Interviewer: The target is a DUF192 domain-containing protein from Alphaproteobacteria: MNAIFRKAGLALGLSLLAFSAVAQESEDLATIVSGDLRHEFTVEVVDTDETRSRGLMFVEELAPDAGMLFDFFEERPVAFWMQNTLIPLDMLFIKSDGEIARIHENAVPMDRTAIPSGEPVRFVLEIPGGRSAELGLEAGDTLEHPRVGTEAEAAVE

The starting nanobody, numbered sequentially along its chain, is: ELQLVESGGGLVQAGGSLTVSCAASGRISDFAYVGWSRQAPGKERELVAGIDFDGDTNYADTVKGRFTISRDNAKNTLYLQMNSLKPEDTAMYYCAAYRPESSTILEEYWGQGTQVTVSG

Predicted structure:
């Protein structure tokens, strides 16, 4: 689960000041900005059919500041269910500009009821059930992440 | 791809009844969840009633006991029987279907909606 936090493509030397070799250096960090507060989550980004399909299935625990960020590359209506998911989750449905459109709190483990986004969204952030209420997150708050504001084809690059 | 077409909306007096229908262009029995949502003017769309993969039904608390969802798999048609209608049930009613894209994600399909207006 704690994937590669630091990518090897380390600082090669030239070029962009970007940092070290890791073209996605901050992709493991998702920050939710709520008023004057900033809440950081260490995330795994899932953006292929296979990785989005697996999601957090069979995961038995998730640290309070950990999460999974689903990227669909374009805004579309999406829906989730909790089939084969063993822990409660909060689901933040997020537009392409980073605005949280809707939060579904405490999705029930193993529940097969559809949990729809309610409107087209590009991202879904899953975090431990109850964390959004604990931190006071709400619709209208903003996700900061390198993928926010990118175009689908550019994200593949 | 799946197309959903609602019908049966209209104007009805408070306390009255109405049935709305949703005709699907494909097999609704293959979907993980099929149901009805509604959107009143100035409000968010809300899920009203659904039928899950096992055939179990569920309802929003605001309509429980008054609305009944059903489906006819041979006709690929979903129905919502609405009884004891109240002015606050006035909304555009949308049929929705959710096809498994994966073990975690459902692909969502919507119809264009049918208007239900409850006067009185």
């Amino acid at each position: 689960m704690n994937a590669i936090f630091r990518k090897a493509g380390l600082a090669l030397g030239l070029s962009l000041l970007a940092f070290s070799a890791v073209a996605q250096e901050s992709e493991d960090l998702a920050t939710i900005v709520s008023g004057d507060l900033r809440h950081e989550f260490t995330v795994e980004v899932v953006d292929t059919d296979e990785t989005r399909s697996r999601g957090l299935m069979f995961v038995e625990e998730l640290a309070p500041d950990a999460g999974m960020l689903f990227d669909f590359f374009e805004e579309r209506p999406v829906a989730f269910w909790m089939q084969n998911t063993l822990i409660p989750l909060d689901m933040l449905f997020i537009k392409s500009d980073g605005e949280i459109a809707r939060i579904h709190e405490n999705a029930v483990p193993m529940d097969r009821t559809a949990i729809p986004s309610g409107e087209p969204v590009r991202f879904v952030l899953e975090i431990p059930g109850g964390r959004s209420a604990e931190l006071g997150l709400e619709a209208g708050d903003t996700l900061e992440h390198p993928r926010v504001g990118t175009e689908a084809e550019a994200a593949v690059e | 791809e799946l197309q959903l077409v609602e019908s049966g909306g209209g104007l009805v007096q408070a306390g009255g009844s109405l049935t709305v229908s949703c005709a699907a262009s494909g097999r609704i029995s293959d979907f993980a969840y099929v149901g009805w949502s509604r959107q009143a003017p100035g409000k968010e769309r809300e899920l009203v009633a659904g039928i899950d993969f096992d055939g179990d039904t569920n309802y929003a608390d605001t309509v429980k006991g008054r609305f009944t969802i059903s489906r006819d798999n041979a006709k690929n048609t979903l129905y919502l029987q609405m009884n004891s209608l109240k002015p606050e049930d006035t909304a555009m009613y949308y049929c929705a279907a959710y096809r498994p894209e994966s073990s975690t994600i459902l692909e969502e399909y919507w119809g264009q909606g049918t208007q239900v207006t409850v006067s009185g």

Designer: All structures and binding effects here are computed rather than measured.

Interviewer: Does Leu106→Phe + Glu108→Met reduce the binder's affinity for the target?

Designer: Yes, predicted affinity falls sharply. In the binder's CDR3 loop, Leu106 makes a backbone hydrogen bond with target Ala79 and nestles against Ala79, Phe80, Trp81 and Ala114, while binder Glu108 only grazes the surface. The mutant has no reliable pose, so neither swap can be singled out.

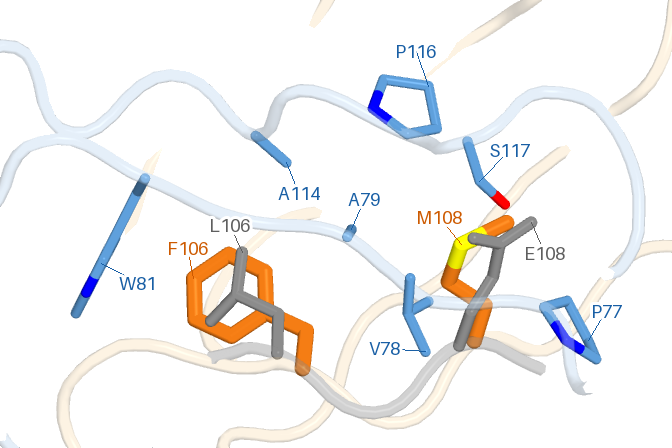
Leu106→Phe + Glu108→Met near target Ala79, Trp81 and Pro116, with old side chains gray, new ones orange and target residues blue. In every panel, a dashed line is a polar contact in that particular model; some don't hold up in repeat predictions, and the text doesn't count them.

Interviewer: Does Ser102→His + Leu106→Arg strengthen the binder's hold?

Designer: No, modelled binding gets much weaker, with no dependable pose. Binder Ser102 originally rests against target Ser53. Putting a charge in leucine's largely nonpolar site may be costly, though the histidine could contribute.

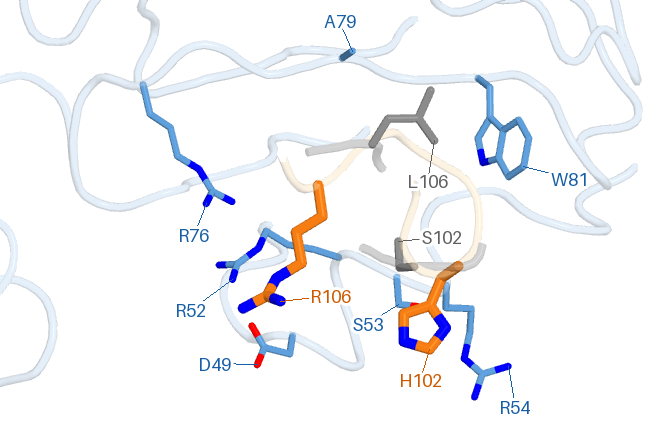
Ser102→His + Leu106→Arg, overlaid on the earlier pose near target Ser53, Ala79 and Trp81.

Interviewer: Would Tyr98→Phe make a stronger or weaker binder?

Designer: Stronger, by prediction, and it becomes the running best. The ring keeps its contacts with target Ala79 and Ala114, a nonpolar patch that may suit it better without the hydroxyl. Elsewhere, binder Asn58 and Ser103 gain hydrogen bonds to target Thr113 and Ser53, respectively.

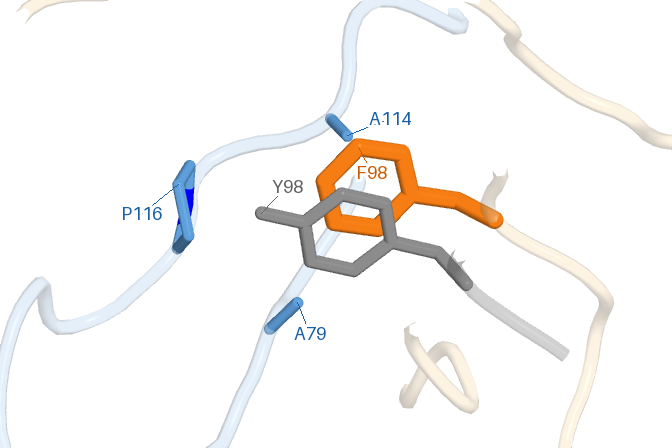
Tyr98→Phe beside target Ala79, Ala114 and Pro116.

Interviewer: Is Ser103→Gly + Thr104→Asn an upgrade or a downgrade?

Designer: A predicted upgrade, and both swaps carry forward. The binder gives up hydrogen bonds to target Ser53, but Asn104 keeps the backbone pairing with target Trp81 and adds hydrogen bonds to Trp81, Thr85 and the Gln83 backbone. Its amide can both donate and accept, and glycine's flexibility may help position it.

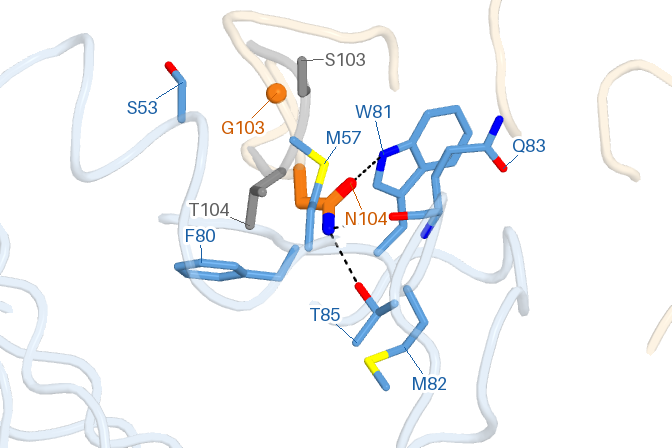
Ser103→Gly + Thr104→Asn among target Ser53, Trp81, Gln83 and Thr85.

Interviewer: Might the Leu106→Ile mutant bind more poorly?

Designer: Yes, far poorer binding is expected, and its placement is uncertain. Isoleucine is just as large and similarly greasy but branches nearer the backbone, so the site around target Ala79 and Trp81 appears selective for shape.

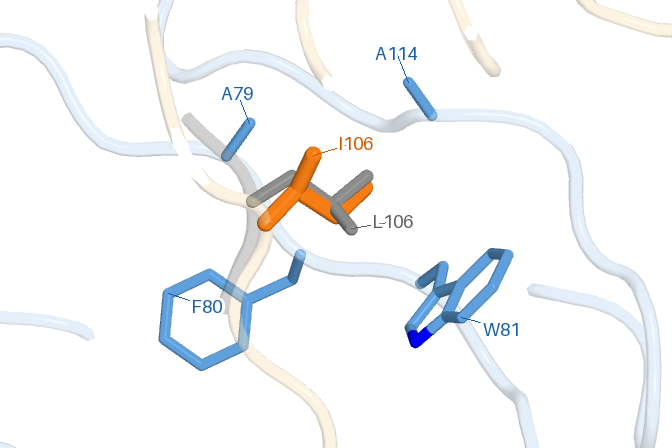
Leu106→Ile beside target Ala79, Phe80, Trp81 and Ala114.

Interviewer: Does Tyr33→Thr + Phe98→His + Ile105→Val + Leu106→Trp reduce affinity?

Designer: Yes, the predicted loss is large, with no trustworthy pose. Binder Tyr33, in CDR1, normally lies against target Thr113 and Ala114, and binder Ile105 against target Arg52, Phe72 and Phe80. Every swap alters a packing residue, so the blame cannot be divided.

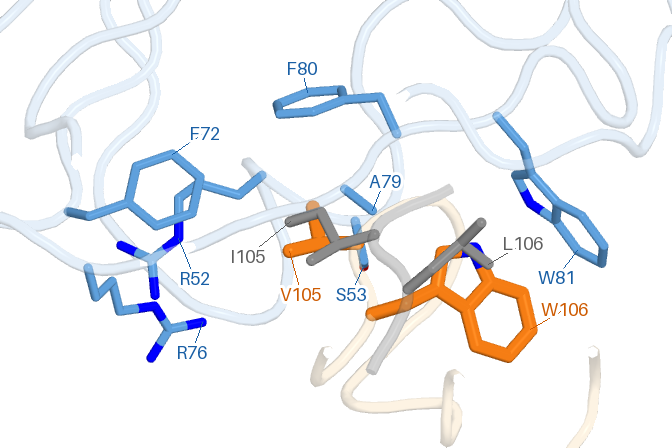
Ile105→Val + Leu106→Trp near target Arg52, Phe72, Phe80 and Trp81.

Interviewer: Does Tyr33→Val + Phe53→Asn + Gly103→Ser + Asn104→Tyr strengthen binding?

Designer: No, computed binding is much weaker. Binder Tyr104 reaches target Phe70, Phe80 and Glu126 but lacks asparagine's hydrogen bonds to Gln83 and Thr85. Binder Val33 also loses the packing against target Thr113 and Ala114. Those losses may outweigh the new contacts.

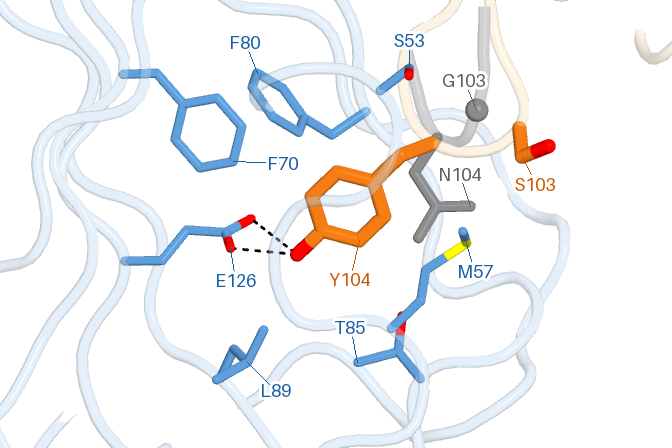
Gly103→Ser + Asn104→Tyr near target Phe70, Phe80, Thr85 and Glu126.

Interviewer: Would you call Tyr33→Phe + Asp54→Tyr + Glu101→Tyr + Ser102→Tyr stronger or weaker?

Designer: Much weaker, as modelled. In the running best, Asp54 and Glu101 form salt bridges with target Arg112 and Arg76, respectively. Neutral tyrosines cannot replace those charges, a plausible cause, though there is no reliable pose to check.

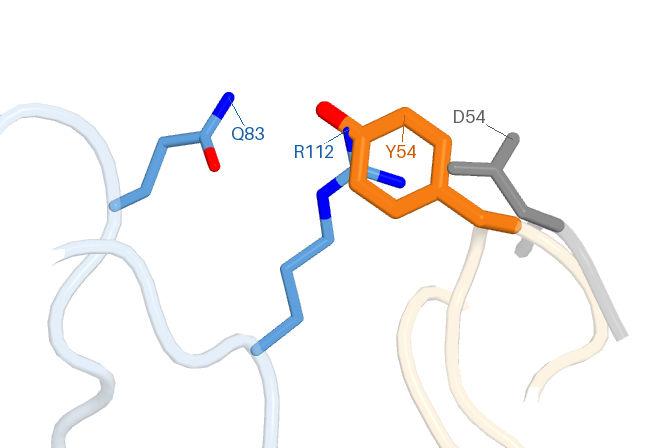
Asp54→Tyr, overlaid on the earlier pose near target Gln83 and Arg112.

Interviewer: Is Phe31→Tyr + Ala32→Val + Phe53→Leu + Glu107→Thr an upgrade or a downgrade?

Designer: An upgrade in the predictions, giving a new running best. Binder Val32 touches target Trp81 as alanine does, perhaps fitting more snugly. Binder positions 31 and 107 make no lasting contact, and 53 still only brushes target Arg112, so the contacts leave the gain largely unexplained.

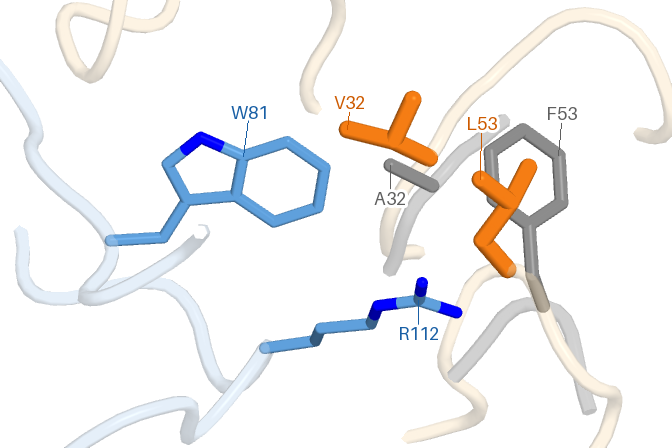
Ala32→Val + Phe53→Leu beside target Trp81 and Arg112.

Interviewer: Might Tyr33→Asp + Asp52→Tyr + Gly103→Tyr + Asn104→Trp bind more poorly?

Designer: Yes, much poorer binding is expected. Binder Trp104 spreads across target Arg52 through Met57 but forfeits the hydrogen bonds to Gln83 and Thr85, and binder Tyr33's packing disappears. Broader contact apparently fails to compensate.

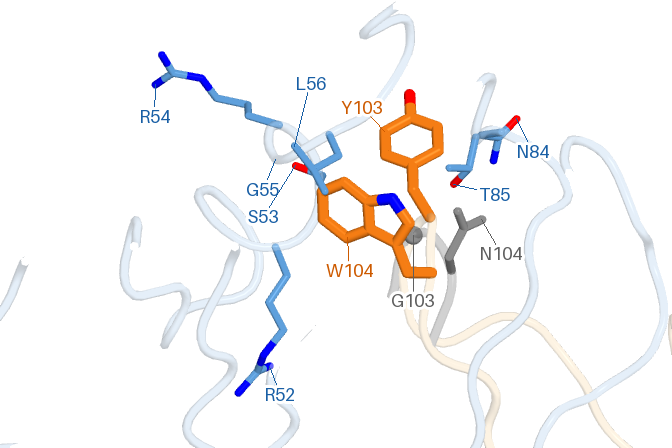
Gly103→Tyr + Asn104→Trp near target Arg52, Ser53, Asn84 and Thr85.

Interviewer: Does Asn58→Ser + Glu101→Tyr + Leu106→Arg + Glu108→Tyr lower affinity?

Designer: Yes, predicted affinity drops steeply, and no convincing pose emerges. The binder loses Leu106, its salt bridge to target Arg76, and the glutamate that in the running best touches target Pro77 and hydrogen-bonds to the Val78 backbone. Any of these could matter.

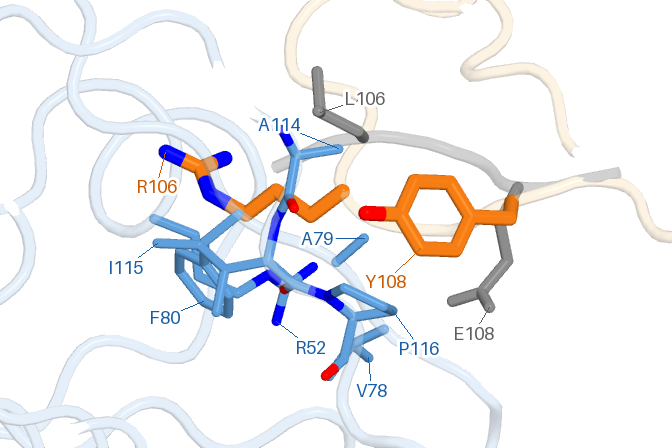
Leu106→Arg + Glu108→Tyr, overlaid on the earlier pose near target Val78, Ala79 and Pro116.

Interviewer: Does Leu53→Phe tighten the binder's hold?

Designer: No, modelled binding stays roughly where it is, and the running best keeps leucine. The restored CDR2 ring leans on target Trp81 and Arg112, while binder Asn104 loses its packing against target Gln83. This suggests position 53 contributes little to the earlier four-swap gain.

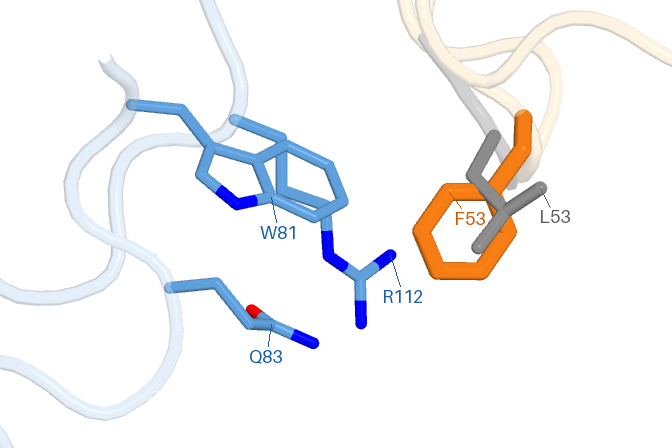
Leu53→Phe beside target Trp81, Gln83 and Arg112.

Interviewer: With Phe98→Tyr + Asn104→Phe, is the binder stronger or weaker?

Designer: Far weaker, by prediction. Binder Phe104 retains the backbone pairing with target Trp81, but its ring cannot make asparagine's side-chain hydrogen bonds. The other swap undoes an earlier improvement, so both may contribute.

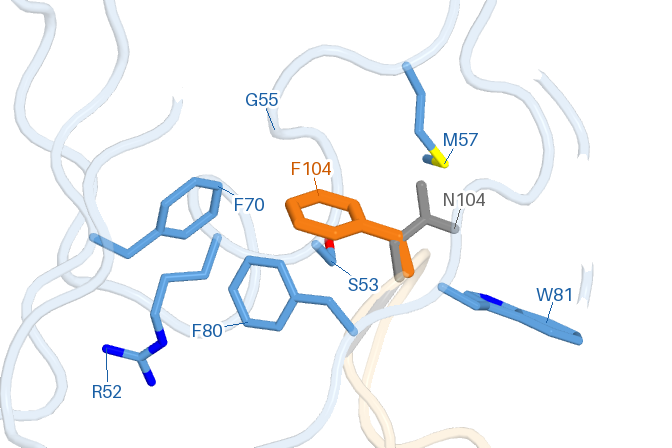
Asn104→Phe among target Met57, Phe70, Phe80 and Trp81.

Interviewer: Is Leu53→Ile + Asn104→Ser an upgrade or a downgrade?

Designer: A predicted downgrade. Binder Ile53 skims target Arg112 just as leucine does. Binder Ser104 makes backbone hydrogen bonds with target Ser53 and Trp81 but misses Gln83 and Thr85, suggesting that polarity without asparagine's reach is not enough.

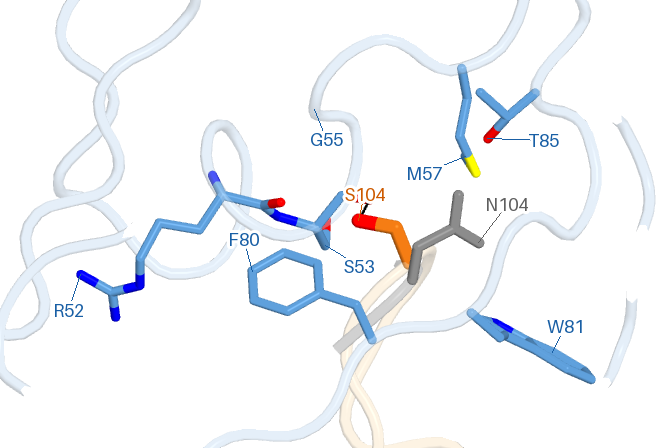
Asn104→Ser near target Ser53, Met57, Trp81 and Thr85.

Interviewer: Might Asp54→Leu + Glu101→Arg + Gly103→Ala + Leu106→Thr bind more poorly?

Designer: Yes, it is expected to bind far worse, and its pose is unresolved. The swaps remove Leu106 and both salt-bridging acids, and may put a positive charge near target Arg76. Their separate costs are unknown.

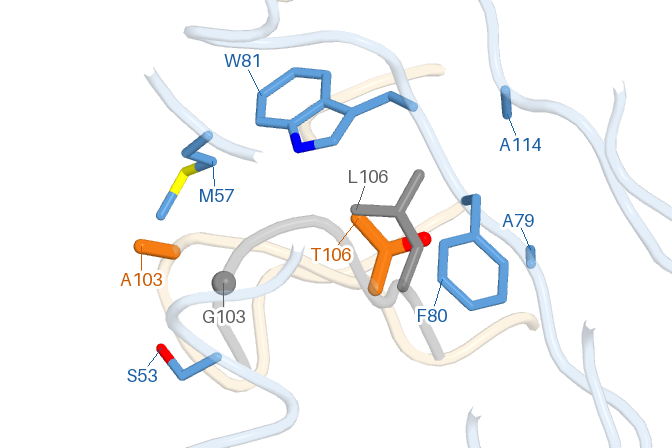
Gly103→Ala + Leu106→Thr, overlaid on the earlier pose near target Met57, Ala79 and Trp81.

Interviewer: Which design comes out best overall?

Designer: The one carrying Phe31→Tyr + Ala32→Val + Phe53→Leu + Tyr98→Phe + Ser103→Gly + Thr104→Asn + Glu107→Thr. It has a confidently modelled interface and is predicted to bind far better than the start: ELQLVESGGGLVQAGGSLTVSCAASGRISDYVYVGWSRQAPGKERELVAGIDLDGDTNYADTVKGRFTISRDNAKNTLYLQMNSLKPEDTAMYYCAAFRPESGNILTEYWGQGTQVTVSG

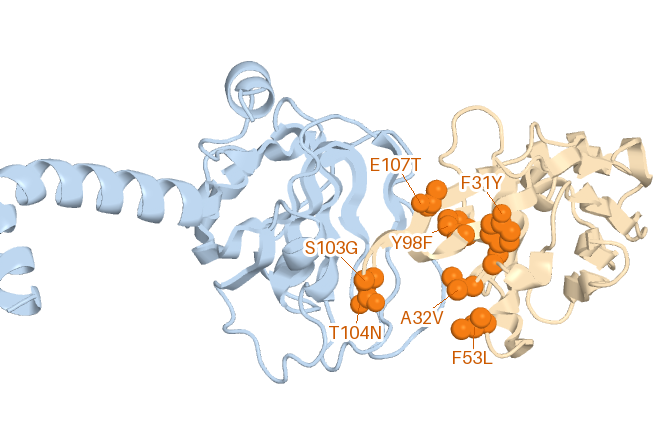
The final complex, with the target pale blue, the binder pale orange and side chains that differ from the start as orange spheres.

Interviewer: What does this target want from a binder?

Designer: The predictions favor a CDR3 whose backbone pairs with target Ala79 and Trp81. They prefer leucine at binder position 106, where even isoleucine fares badly. At 104 they favor asparagine, apparently for its hydrogen bonds to target Trp81, Gln83 and Thr85, although no mutant changes that position alone.

Around this core, the favored binder packs with nonpolar or aromatic side chains at Val32, Tyr33, Phe98 and Ile105, and its acidic Asp54 and Glu101 meet target Arg112 and Arg76. Of these, only Phe98 is supported by a single swap. The predictions discourage replacing Leu106 and, on the evidence of combined swaps, removing those acids or Tyr33, or trading Asn104's hydrogen bonds for aromatic bulk.